How does a small helical protein grip a surface where greasy and charged side chains lie side by side? That is the problem posed by this site on a DUF4177 domain-containing protein from Paracoccaceae. Its strands display leucine and tyrosine among lysine and arginine, with more charges on a neighbouring helix and loop, so a binder must cover nonpolar surface while giving polar groups suitable partners.

The target sequence: MTSTSRLFSPALLIALLLASPAGAECFADYKAKQESPYRLHYGVMKIDSDPCTMSDSVSATVSGRLQAAGWQLLSVQSVFDESGLESRKQDAGGYFLRF

The starting design, a minibinder of 90 residues: QSFEEKVDILERMLDRLSEIMRDYGEIPEELERKLFRFLEREVEKGEIDLERVIEIMIKNMIKFLKENKIKDAKEIVRKFIEAIEEVINQ

Structure prediction before any mutation:
Amino acid sequence: MTSTSRLFSPALLIALLLASPAGAECFADYKAKQESPYRLHYGVMKIDSDPCTMSDSVSATVSGRLQAAGWQLLSVQSVFDESGLESRKQDAGGYFLRF
Amino acid sequence: QSFEEKVDILERMLDRLSEIMRDYGEIPEELERKLFRFLEREVEKGEIDLERVIEIMIKNMIKFLKENKIKDAKEIVRKFIEAIEEVINQ
């Protein structure tokens, strides 16, 4: 056998299936406000969205969770996967994955 | 103008800036984020000198556009100044 069957072995195929990527992690960054006292913040939130794209349901999810914490959503800025977290972490500060 | 009206004006200016940048084919999110962070800090002080805050936002915007070598920077600045007048006069 000139090529190994390890690339197509049953054990390797099973391992690939068991090691399937965790459900795609999805995040949104946003602007929010509250009134009493009047405050603004920029934040990052993990969301359950598949596909991981902007939609009305993303905005509704972000808005609902913010509202439960006493914040009003101004806008969702973008929707992104884990690769977008590092570039946003400093700007989100204490609102990085807080809600 | 009340404190809340000044904040509303400044938020609307940021929205207009983002629209202007997109009209020139630029991605506005990083600049808008930096300016919104500045606005966060000013709002936390509990009062706003609107003219001072606008001046600082324009200076920070110009610095960002230069540092990132944005092709249409001069036109973006001109359009933004026009938009400021529109927002304030509403």

Every structure and effect described here is computed by a predictive model, not measured. Each round mutates the template, meaning the best design so far.

## Round 1: E32N

What happens if E32N replaces a glutamate on binder helix 2 with a shorter, neutral amide?

Result: The variant is expected to be a stronger binder and becomes the template. A salt bridge to the target's K31 gives way to a hydrogen bond with the same lysine. A neutral partner may cost less to pull out of water here.

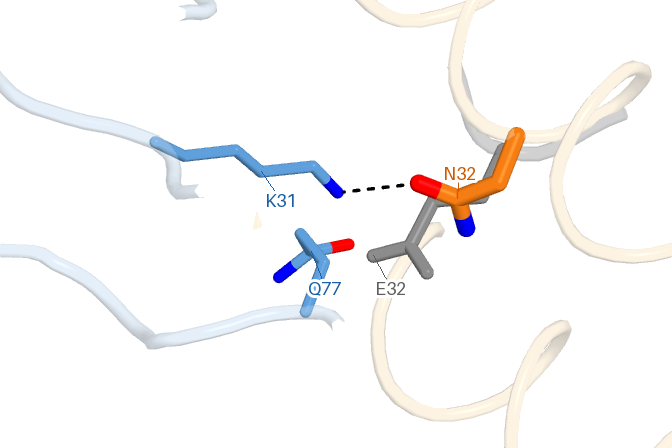
E32N beside target K31 and Q77, with the old side chain gray, the new one orange and target residues blue. In every panel, a dashed line is a polar contact in that particular model; some don't hold up in repeat predictions, and the text doesn't count them.

## Round 2: E29L

One turn away, how does E29L, acid to hydrocarbon, fare?

Result: A stronger binder is expected, so the mutation is kept. The glutamate only grazes target S78, and the leucine only brushes target Q77, S78 and R88. Binder E26, however, gains a salt bridge to target R88, so the benefit may be indirect.

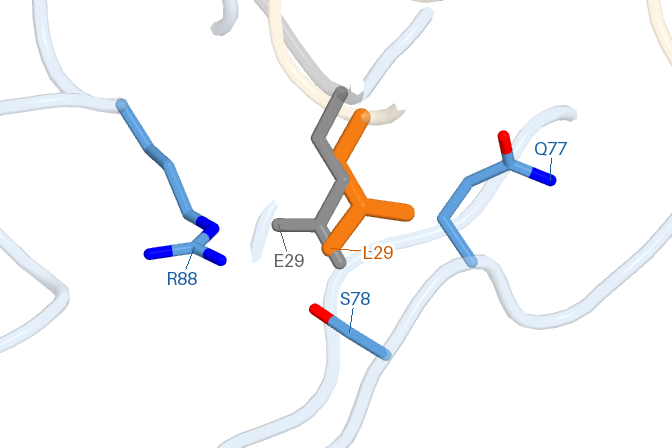
E29L with target Q77, S78 and R88.

## Round 3: R33L

Does leucine suit binder position 33, as R33L?

Result: This design is expected to be a much weaker binder, and the template stands. The arginine lies against target Y42, R88 and D91, forms a salt bridge with D91 and hydrogen-bonds to the backbone of target S87. Leucine still touches Y42 and D91 but can make neither polar link, and salt bridges from binder E26 and K34 also vanish. Those links apparently outweigh any repulsion between the two arginines.

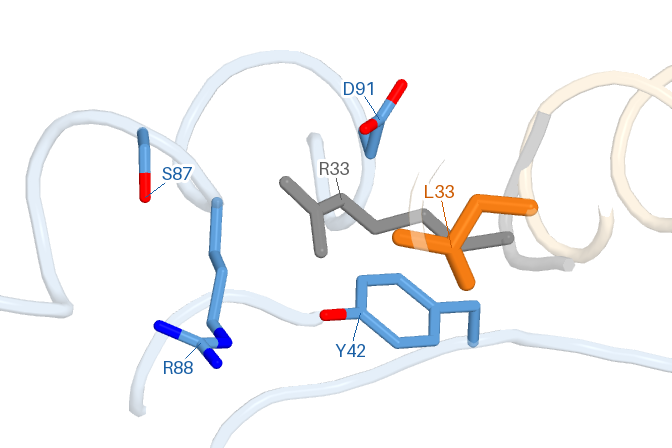
R33L with target Y42, S87, R88 and D91.

## Round 4: E4K

What does reversing a charge on binder helix 1, with E4K, do?

Result: It gives what is expected to be a weaker binder, and is dropped. Lysine keeps the contact with target Y38 and adds a salt bridge to target E35. Yet binder V7 leaves target L40, and binder E11 and E26 lose their bridges to target K31 and R88. One new ion pair can come with losses elsewhere.

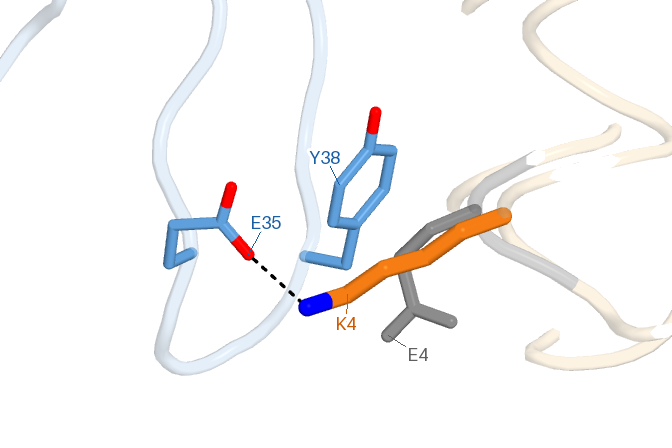
E4K with target E35 and Y38.

## Round 5: F36E

What if F36E trades an aromatic ring on helix 2 for an acid?

Result: A far weaker binder is expected, so phenylalanine stays. The ring nestles among target K31, L40, H41, Y42 and L74, whereas glutamate reaches only K31. The salt bridge it forms there seems poor payment for uncovering so much surface.

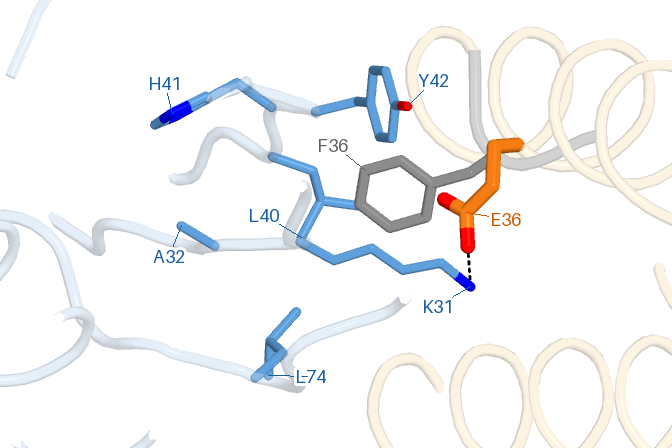
F36E with target K31, A32, L40, H41, Y42 and L74.

## Round 6: E4L

How does an uncharged side chain do at binder position 4, as E4L?

Result: The variant is expected to be a weaker binder and is set aside. Leucine rests on target Y38 as glutamate does, but binder V7 and E11 again lose their links to target L40 and K31. Since lysine does the same, glutamate may help position helix 1.

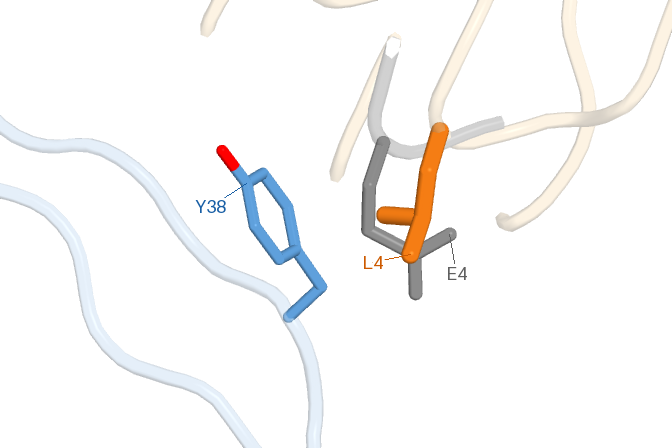
E4L with target Y38.

## Round 7: R33M

Can long, flexible methionine stand in for arginine, in R33M?

Result: The expectation is a weaker binder, and arginine remains. Like leucine, methionine touches target Y42 and D91 without the salt bridge or backbone hydrogen bond. The setback is smaller, perhaps because binder D15 picks up hydrogen bonds to target S75 and Q77.

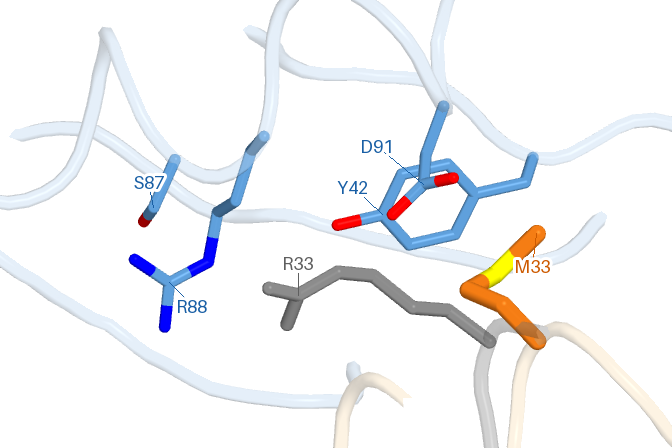
R33M with target Y42, S87, R88 and D91.

## Round 8: E40L

Further along helix 2, what comes of making a glutamate nonpolar with E40L?

Result: This variant is expected to be a much weaker binder and is not kept. Both side chains contact target L40 and H41, but the glutamate's hydrogen bond to the backbone of target Y42 disappears. Binder F36 also loses touch with target L74, and binder K34 its bridge to target D91. Packing alone appears insufficient here.

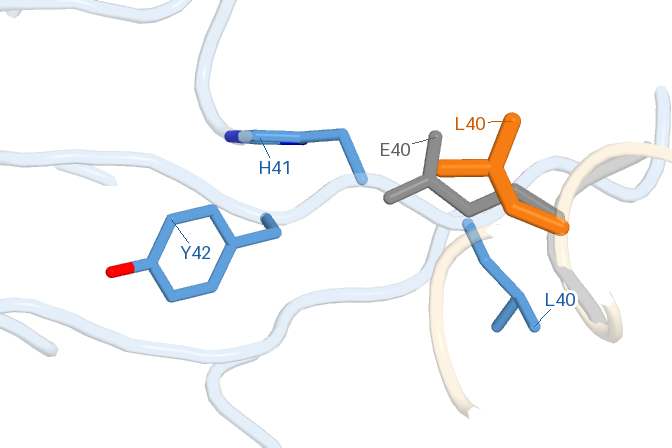
Binder E40L with target L40, H41 and Y42.

## Round 9: L39F, N68K and I88K

What happens when L39F on helix 2, N68K on helix 3 and I88K on helix 4 arrive together?

Result: The combination is expected to be a stronger binder, and all three enter the template. Binder F39 only skims target L40, which the leucine packed against, and positions 68 and 88 have no consistent target contact before or after. Meanwhile binder E4 gains a salt bridge to target K33 while nearing the like-charged E35, and binder E11 settles against target K31. The helices may sit differently, but no single mutation can take the credit.

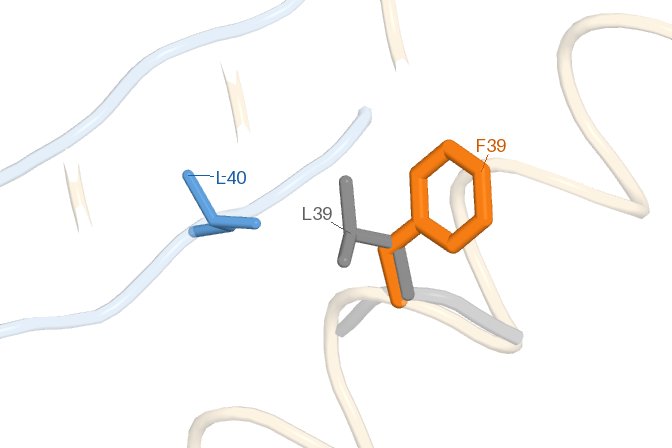
L39F with target L40.

## Round 10: E26W, F36E and V43F

Suppose helix 2 gains two aromatic side chains and gives up one: how do E26W, F36E and V43F fare?

Result: A far weaker binder is expected, and none is retained. The variant cannot be placed reliably on the target, so its contacts are unknown. F36E, harmful alone, is a likely contributor, though the other mutations also replace residues that engage target R88, Y38 and L40.

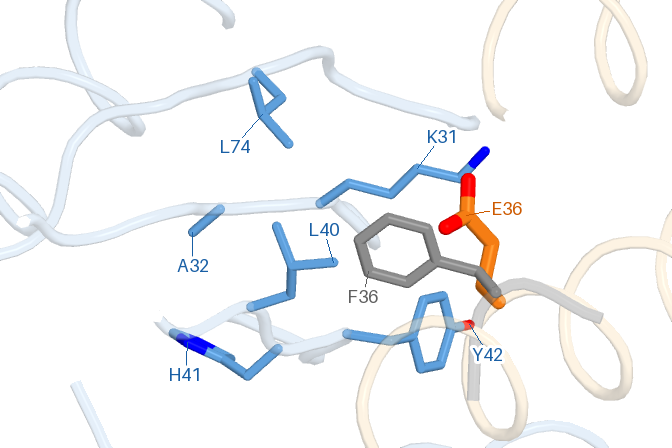
F36E, with the variant laid onto the earlier design's pose, among target K31, A32, L40, H41, Y42 and L74.

## Round 11: E11D, F36Y and V43G

What about a shorter acid, an added hydroxyl and a deleted side chain: E11D, F36Y and V43G?

Result: Together they are expected to make a much weaker binder, leaving the template unchanged. Binder D11 keeps the salt bridge to target K31 but not the packing. Binder Y36 gains a hydrogen bond to the backbone of target A32 and loses target L74. Glycine, which also tends to destabilize helices, gives up valine's snug contact with target Y38 and L40. These effects cannot be separated.

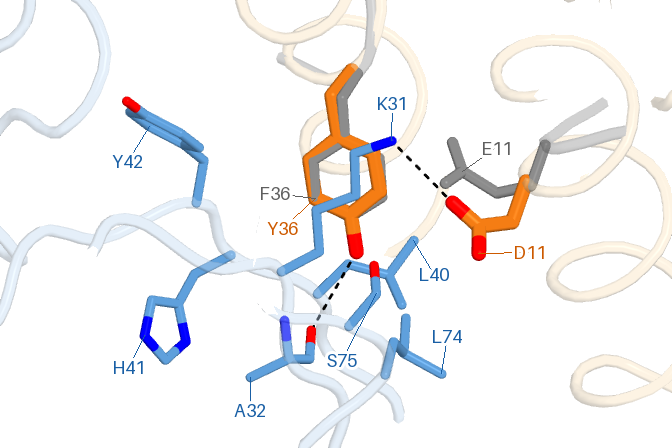
F36Y and E11D with target K31, A32, L40, H41, Y42, L74 and S75.

## Round 12: E44P

How does proline do late in helix 2, as E44P?

Result: It is expected to yield a far weaker binder and is discarded. The glutamate hardly meets target R39, yet with proline the binder shifts on the target, and binder E4 loses its bridge to target K33. Proline lacks the backbone NH that a helix uses for hydrogen bonding, so distortion is a plausible cause.

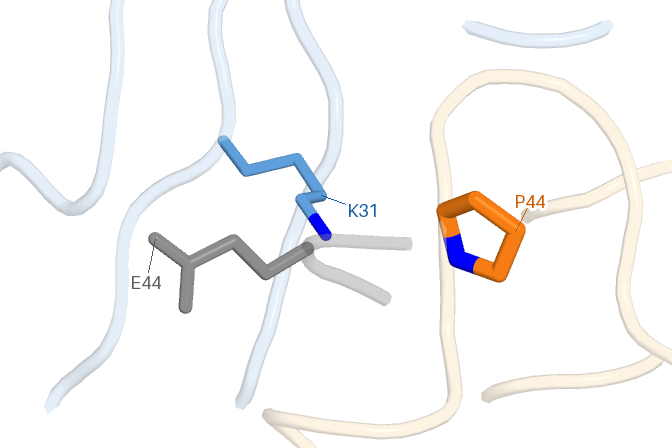
E44P near target K31, with the old binder laid onto the new pose.

## Round 13: N32E

Now that its surroundings have changed, what does restoring glutamate with N32E do?

Result: The reversal is expected to be a much weaker binder, so asparagine stays. Glutamate forms a salt bridge with target K31 and a hydrogen bond with target Q77, but binder E11 stops packing against K31 and binder E4 loses target K33. As in round 1, the neutral amide ranks higher, despite the acid's attractive local contacts.

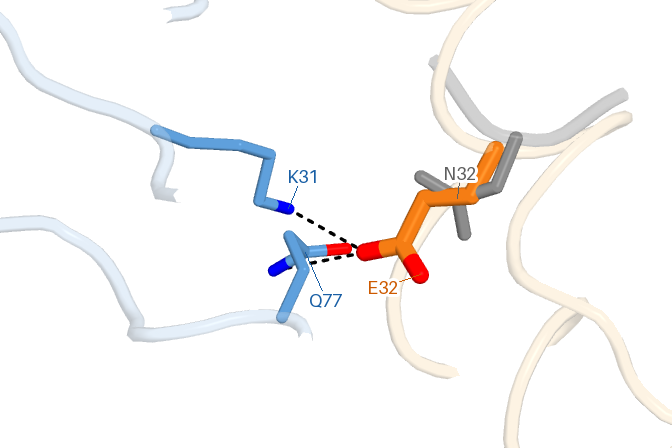
N32E with target K31 and Q77.

## Round 14: E4R, V7I and E40K

What follows from two charge reversals, E4R and E40K, alongside the slightly bulkier V7I?

Result: A much weaker binder is expected, and the template holds. Binder R4 pairs with target E35 but leaves target Y38 and sits near the positive target K33. Binder I7 contacts target Y38 instead of L40, and binder K40 loses target H41 and the backbone bond to Y42. This fits the earlier preference for both glutamates without isolating either.

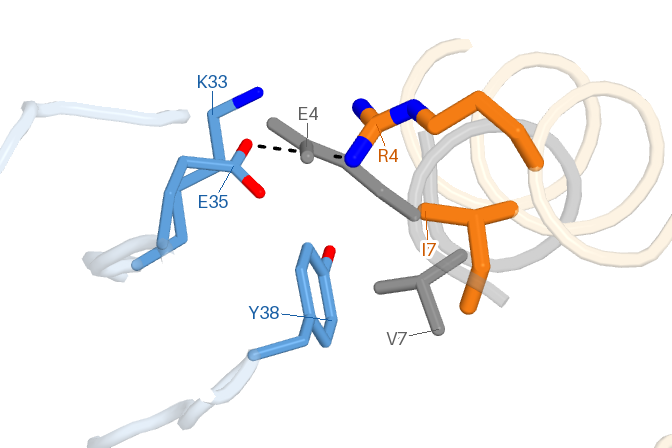
E4R and V7I with target K33, E35 and Y38, the old binder laid onto the new pose.

## Round 15: E40Q

What if E40Q keeps the shape of glutamate and removes its charge?

Result: Even this is expected to be a far weaker binder, and it is rejected. Glutamine preserves the contacts with target L40, H41 and the Y42 backbone, so local contacts do not explain the drop. Binder E4 and V7 do lose their links to target K33 and L40. The negative charge may help align the binder on this lysine- and arginine-bearing face.

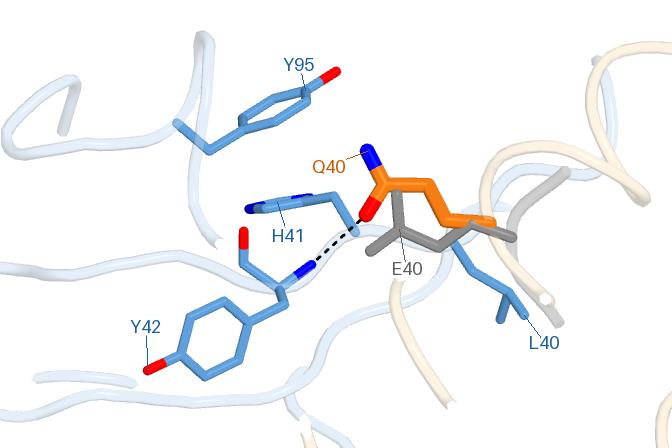
Binder E40Q with target L40, H41, Y42 and Y95.

## Round 16: E11A, F36Y and E40D

How does the shorter acid of E40D fare in company with E11A and F36Y?

Result: The trio is expected to be a much weaker binder and is not adopted. Alanine abandons target K31, and tyrosine again exchanges target L74 for a backbone bond to A32. Aspartate bridges to target R39 and bonds to the backbone of target L40, leaving H41 and Y42. Reach may matter as well as charge, though the accompanying mutations cloud that inference.

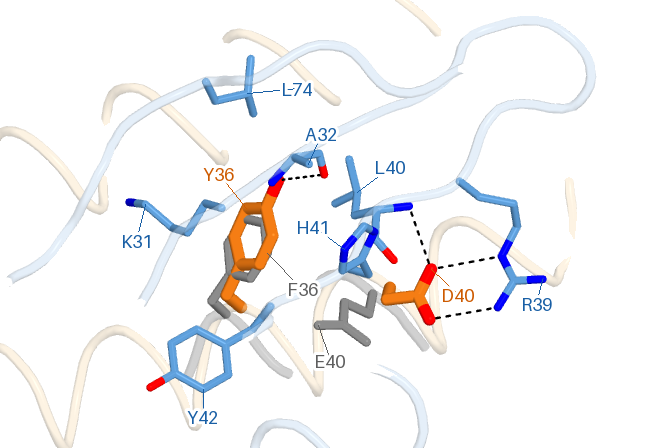
F36Y and E40D with target K31, A32, R39, L40, H41, Y42 and L74.

## What does this target want?

The best design is the round 9 template, carrying E29L, E32N, L39F, N68K and I88K. It is expected to be a much stronger binder than the start, and its interface is predicted with confidence.

Its sequence: QSFEEKVDILERMLDRLSEIMRDYGEIPLELNRKLFRFFEREVEKGEIDLERVIEIMIKNMIKFLKEKKIKDAKEIVRKFIEAIEEVKNQ

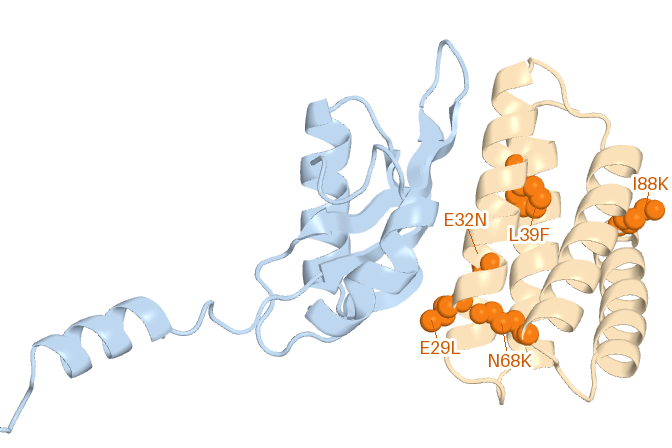
The whole final complex, with the target pale blue, the binder pale orange and side chains that differ from the start as orange spheres.

The predictions favor an interface carried by binder helix 2. They call for phenylalanine at position 36 to cover target K31, L40, H41, Y42 and L74, arginine at 33 to link target D91 and the S87 backbone, and glutamate at 40 to reach the target's Y42 backbone. Nearby, they prefer neutral asparagine at 32 and leucine at 29 over glutamate. On helix 1 they favor glutamate at 4, beside target K33 and Y38. Binder V7, E11 and V43 add modelled contacts, though none is tested alone.

The predictions argue against an acid at binder position 36, nonpolar replacements at 4, 33 or 40, loss of the charge at 40, and proline at 44. They also caution against judging a mutation by one new salt bridge, since several variants gain one, lose contacts elsewhere and rank lower.